Mutations of a nanobody modelled against a BON domain-containing protein

The target was a BON domain-containing protein from Catenulispora subtropica, possibly a single domain of it. Its site comprised helical residues and neighbouring loops, mixing hydrophobic and charged side chains.

Target sequence: LFTRPDAEIRTEILDDVLLRTLWIDPREMDVSVADGVVRMRGTVEARSVAELVERVVRVTDGVVDVVNELGYERDDTGDKPSPGPLHGVFGHRRPPGV

Starting nanobody (VHH): QVQLVESGGGLVQTGDSLRLSCAASGRLSGIINLGWFRQAPGKERELVAAIYVLTDKTYYADFAKGRFTISRDNAKNMLYLRMSSLKPEDTAVYYCAALGLDSSSSDYSLYHYWGQGTQVTVSS

Predicted structure:
Amino acid sequence: LFTRPDAEIRTEILDDVLLRTLWIDPREMDVSVADGVVRMRGTVEARSVAELVERVVRVTDGVVDVVNELGYERDDTGDKPSPGPLHGVFGHRRPPGV
Amino acid sequence: QVQLVESGGGLVQTGDSLRLSCAASGRLSGIINLGWFRQAPGKERELVAAIYVLTDKTYYADFAKGRFTISRDNAKNMLYLRMSSLKPEDTAVYYCAALGLDSSSSDYSLYHYWGQGTQVTVSS
């Protein structure tokens, strides 16, 4: 398998995903990448934004999995079913080997 | 479904101030960020400033810090960029932009909306 270096993945997340695509100041978020697993910490303005960040990061080339530890100032998804408690376990949204 | 119209550009001299305005209309629910971008001849479009709709937190590119202020008037659906201490390198087409998010389903859809741009020219 060909894998991107973790540093290239991190740079793309900070510069392209957060700043250029989502217009989020990357300095307000802690992003680390190890063996293609992206870990994100920090606080965004809304739960929908935290979920959006994860979705865009997860489809970034070279990303194996995402550990989303972002908090949010308000929950703007109140009319939708929240993920069940068991969905707090990361992995398996993107099958390995595809 | 979102329309953005910029105004306020023009020819000014080094050291002058300008205020750009952007009128937003259409279906504005779901807009999560508003921003100003610029594009100088032969260069890539770059983010100047952004404002987060829910919190009014702001972001400024390094070249804009201390000289430019982004603000908005929600009652009038207006976005502003006040530019002071203008330099010739600020010469560019300035674009108003909006980032929309349709979060009505688990497959969030992301949309970028752009105005036509307004020319700012700063003579030395």

Numbering is sequential along each chain and follows no antibody scheme. All structures and binding effects described here were predicted by computation, not measured.

Initially, binder N33, F37, A97, L99 and H112 surrounded target W23, while CDR2 lay against target E45. Each mutant was made from, and compared with, the current lead, at first the starting nanobody.

(1) S106D replaced a CDR3 serine that had no lasting target contact. Computed binding was essentially unchanged, and serine was kept. D106 formed a hydrogen bond with target G84, but only between backbone atoms.

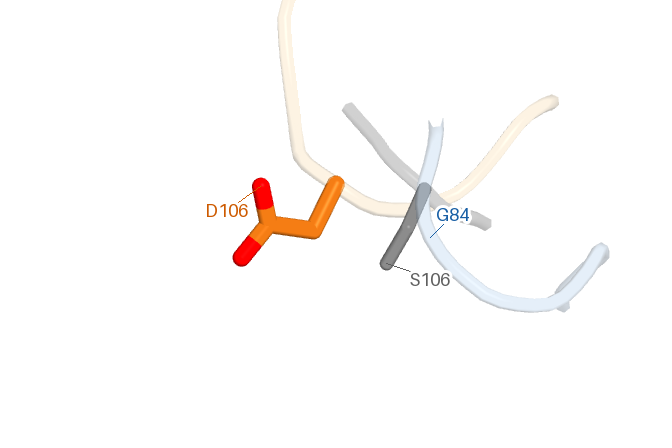
S106D near target G84, with the old side chain gray, the new one orange and the target blue. In every panel, a dashed line is a polar contact in that particular model; the text goes by what most predictions agree on, which may be fewer bonds.

(2) L54K put a positive charge in CDR2, where leucine had grazed target E45, A46 and R74. The mutation was predicted to impair binding and was dropped. No reliable pose emerged, leaving the cause uncertain.

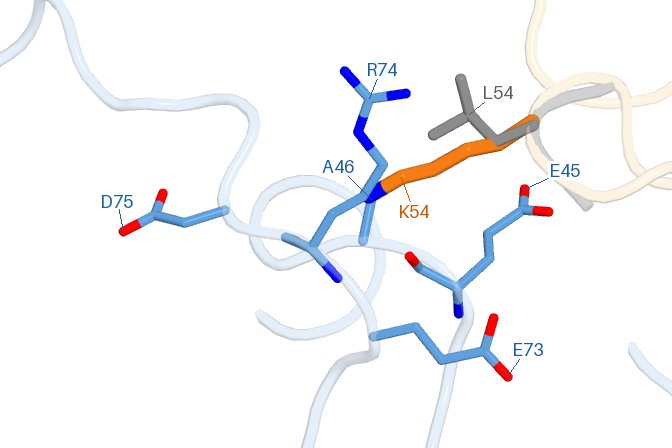
L54K overlaid on the earlier pose, with target E45, A46, E73, R74 and D75.

(3) N33R changed a CDR1 asparagine that hydrogen-bonded to the target L22 backbone and rested against W23. Computed binding went up sharply, and this mutant became the current lead. Arginine kept both contacts and added a salt bridge to target E45, while binder R45 gained a backbone hydrogen bond to target R20. The longer, cationic side chain probably helped by reaching the carboxylate without leaving the tryptophan.

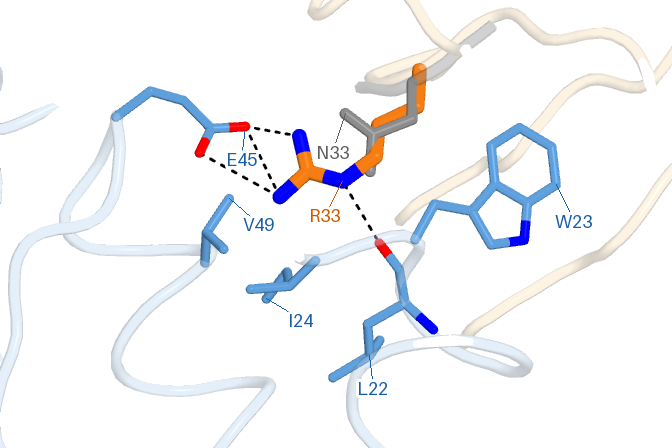
N33R with target L22, W23, I24, E45 and V49.

(4) S106A removed the hydroxyl from a serine that still lacked a steady target partner. The modelled interaction became much weaker, and the mutation was discarded. Alanine found no partner either, but the pose shifted, separating binder R45, A50 and L54 from target R20, W23 and E45, respectively. Since aspartate had been tolerated, the loop may prefer a polar residue here.

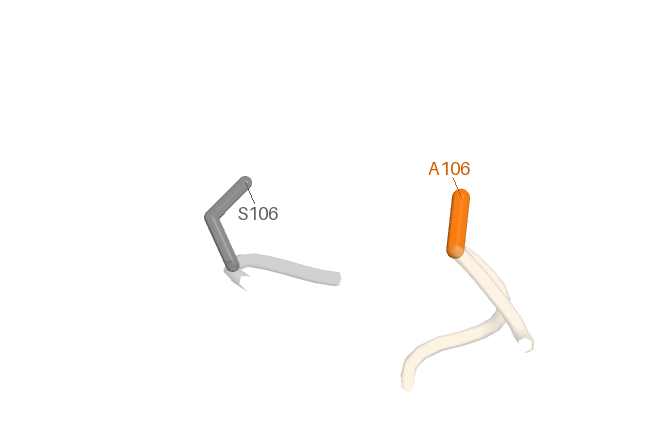
S106A, with no target residue near enough to be drawn.

(5) L34M altered a CDR1 leucine in marginal contact with target W23. The mutant was expected to be a weaker binder and was set aside. Methionine was equally peripheral, and the bond from binder R45 to target R20 disappeared. Local contacts offered no clear explanation.

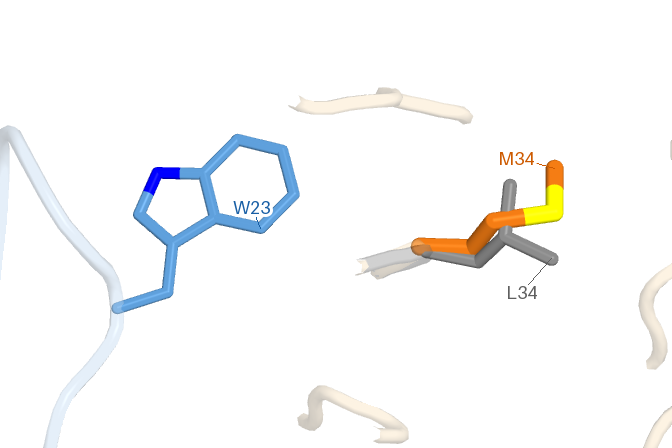
L34M beside target W23.

(6) K57N neutralised a CDR2 lysine that, in the current lead, formed a salt bridge with target E28. Computed binding went down steeply, so lysine stayed. Asparagine made no stable contact, and binder R45, A50 and L110 lost their contacts with target R20, W23 and L22. The charge pair may have steadied the wider interface.

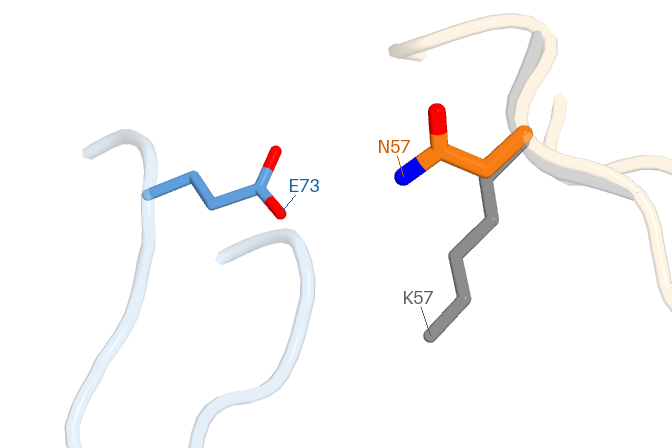
K57N with target E73.

(7) R33W/L54Q/L99F changed all three CDRs. R33 had engaged target L22, W23 and E45; L54, target E45 and R74; and L99, target L22 and W23. The combination was far inferior by the score and was not retained. It gave no dependable pose, and this mutant alone could not apportion the loss.

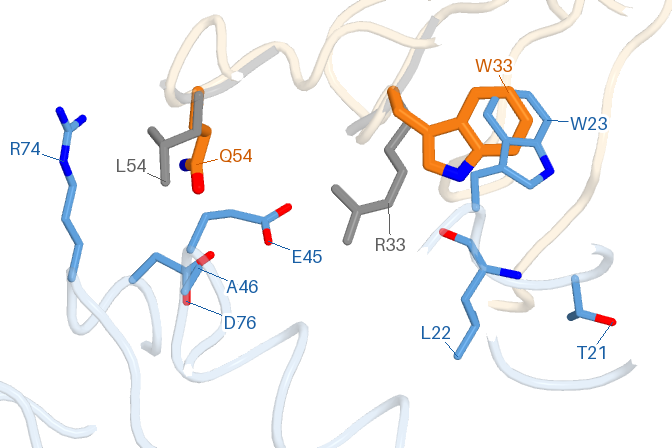
R33W and L54Q overlaid on the earlier pose, with target residues including L22, W23, E45 and R74.

(8) L99F alone enlarged the CDR3 leucine lying against target L22 and W23. It was predicted to impair binding severely and was rejected. Phenylalanine kept those contacts and reached target L52, but binder L110 left target L22, and the hydrogen bonds from binder Y108 and R45 to target E51 and R20 were lost. The ring probably crowded its neighbours.

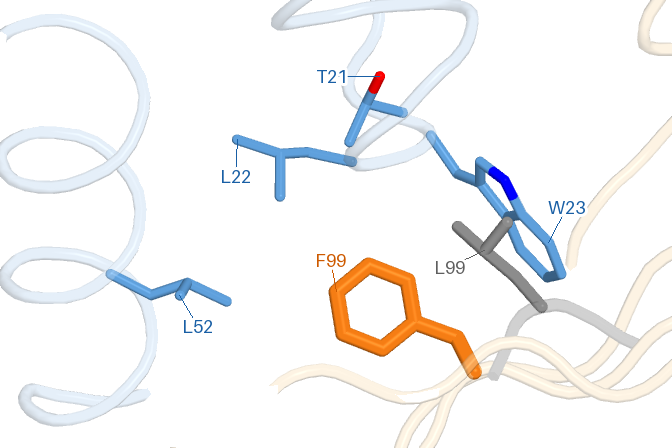
L99F among target T21, L22, W23 and L52.

(9) R33Y substituted an aromatic residue for the arginine that contacted target L22, W23 and E45. The modelled interaction got far weaker, and arginine remained. The binder could not be placed with confidence. Tyrosine lacks the charge for a salt bridge, and its rigid ring may also have fitted poorly.

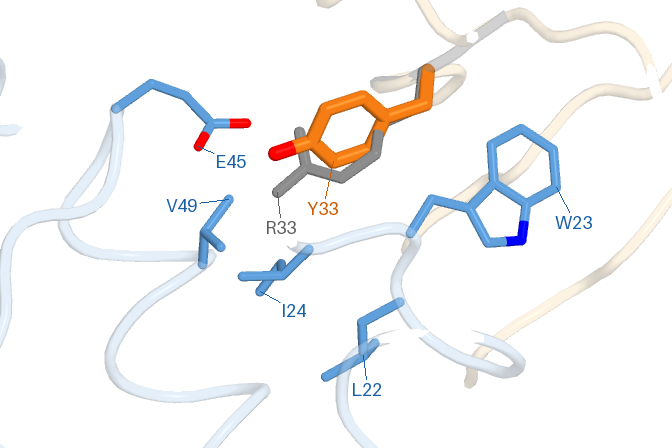
R33Y overlaid on the earlier pose, with target L22, W23, I24, E45 and V49.

(10) D107N removed the charge from a CDR3 aspartate that brushed target R55. Computed binding held level, and the current lead stood. Asparagine had no persistent contact. The bond between binder R45 and target R20 vanished again, suggesting that it mattered little by itself.

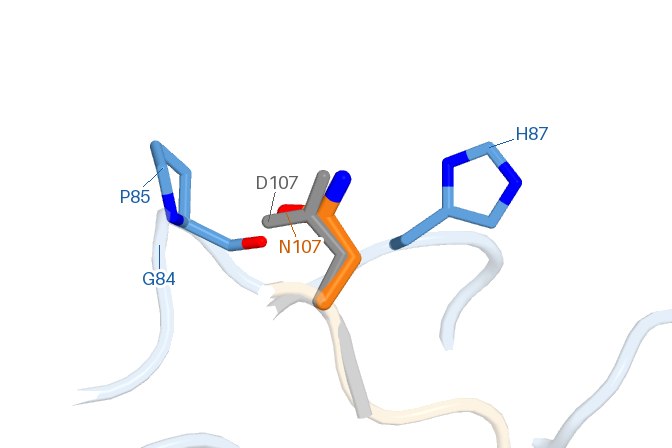
D107N with target G84, P85 and H87.

(11) T55N exchanged a CDR2 threonine at the fringe of target E45 and E73. The mutation was predicted to improve binding and was carried forward. N55 hydrogen-bonded to target E73, plausibly because its amide reached farther than the hydroxyl. Elsewhere, binder R45 traded target R20 for the P96 backbone, and binder S106 and W114 met target P83 and P95.

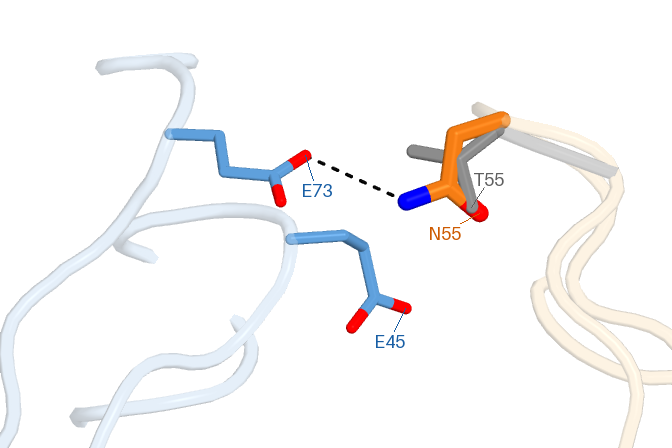
T55N with target E45 and E73.

(12) D107E lengthened the aspartate, which now rested on target H87. The mutant was comparable by the score and was not adopted. Glutamate only skimmed target R55, and binder R45, S103 and S106 lost contacts with target P96, K80 and P83. These links to the target's C-terminal stretch apparently contributed little.

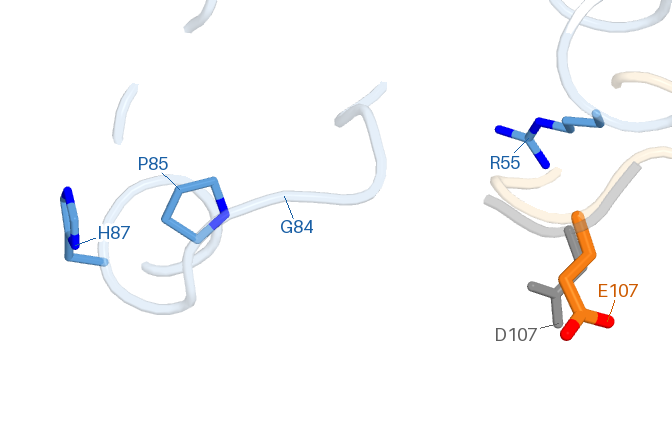
D107E with target R55, G84, P85 and H87.

(13) S104Q/Y108S/S109I altered CDR3. The serines had lightly touched target K80 and H87, whereas Y108 lay against target S48, E51, L52, R55 and P83 and hydrogen-bonded to E51. Predicted binding was about the same, and the current lead was retained. In a shifted pose, S108 grazed target R55, while Q104 and I109 had no steady partners. The contacts did not explain why losing the tyrosine was tolerated.

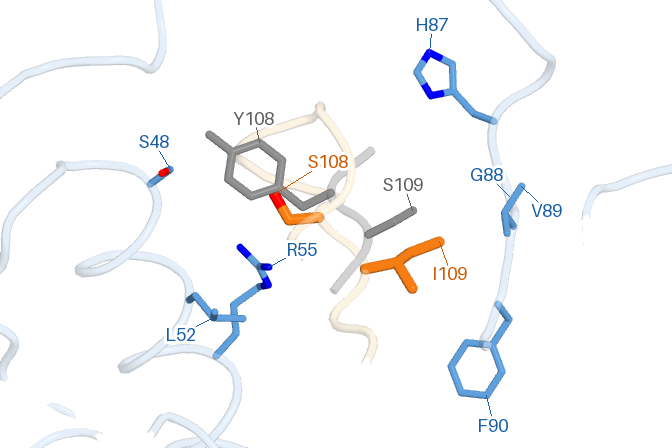
Y108S and S109I with target residues including S48, L52, R55 and H87.

(14) L34M/G35D/S103D changed two CDR1 residues bordering target W23 and a CDR3 serine hydrogen-bonded to target K80. Computed binding went down markedly, and none was kept. No trustworthy pose resulted. L34M had already been unfavourable alone, and a carboxylate beside the tryptophan may have added a desolvation cost, although neither aspartate was tested separately.

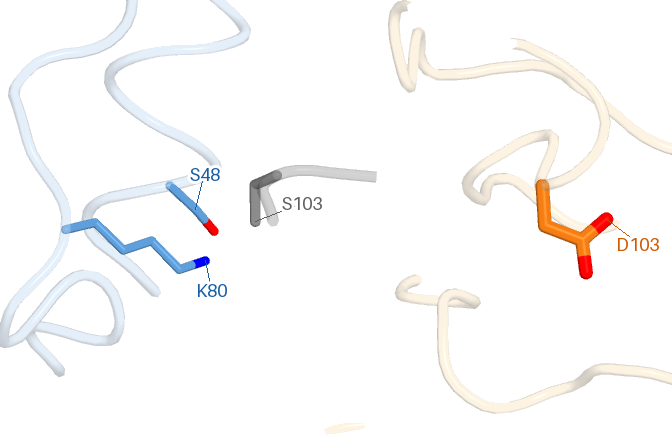
S103D overlaid on the earlier pose, with target S48 and K80.

(15) I32F/S103I/L110M spanned CDR1 and CDR3. I32 had scarcely reached target E45, V49 and L52, S103 bonded to target K80, and L110 leaned on target L22. This mutant was expected to be a stronger binder and became the current lead. F32 settled against target V49 and L52, I103 against S48, and M110 against L22 and L52, while contacts with target P83, H87 and P96 lapsed. Broader nonpolar coverage of the helix was the likely benefit, though no single mutation could be credited.

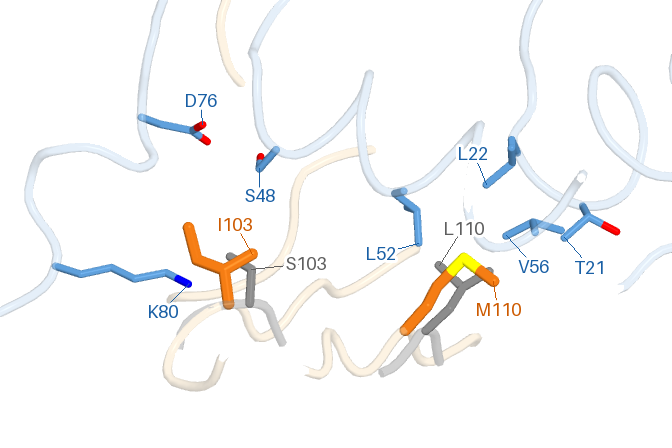
L110M and S103I with target residues including L22, S48, L52 and K80.

(16) Y52I replaced a CDR2 tyrosine that hydrogen-bonded to the target W23 backbone and contacted E45. The modelled interaction stayed about as strong, and tyrosine was kept. Isoleucine still touched target E45, and binder R33 moved its hydrogen bond from the backbone of target L22 to that of W23, perhaps compensating for the missing hydroxyl.

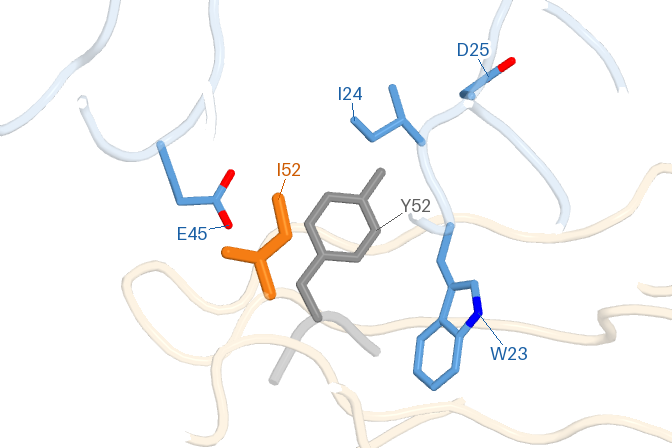
Y52I with target W23, I24, D25 and E45.

The best design overall was mutant 15, which carried I32F/N33R/T55N/S103I/L110M. Its interface was modelled with confidence, and it was predicted to bind far better than the starting nanobody.

Final sequence: QVQLVESGGGLVQTGDSLRLSCAASGRLSGIFRLGWFRQAPGKERELVAAIYVLNDKTYYADFAKGRFTISRDNAKNMLYLRMSSLKPEDTAVYYCAALGLDISSSDYSMYHYWGQGTQVTVSS

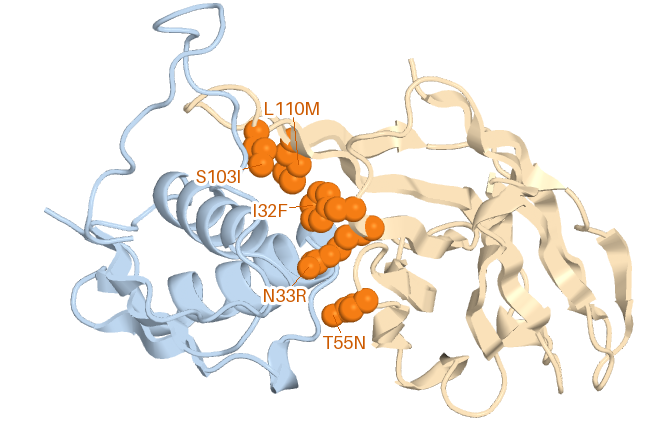
The final complex, with the target pale blue, the binder pale orange and side chains differing from the start as orange spheres.

Against this target, the predictions favoured a binder that enclosed target W23 and the adjacent L22, using binder F37, L47, A50, A97, L99 and H112. Arginine best suited binder position 33, joining that core to target E45. In CDR2, a lysine at 57 and an amide at 55 complemented target E28 and E73. Hydrophobic side chains at binder positions 32, 103 and 110 were favoured as a group, covering target S48, V49 and L52. Binder positions 52 and 107 tolerated the substitutions tried, and contacts with the target's C-terminal stretch appeared dispensable. In the binder, the predictions argued against aromatic rings at 33 or 99, lysine at 54, methionine at 34, alanine at 106 and loss of the lysine at 57.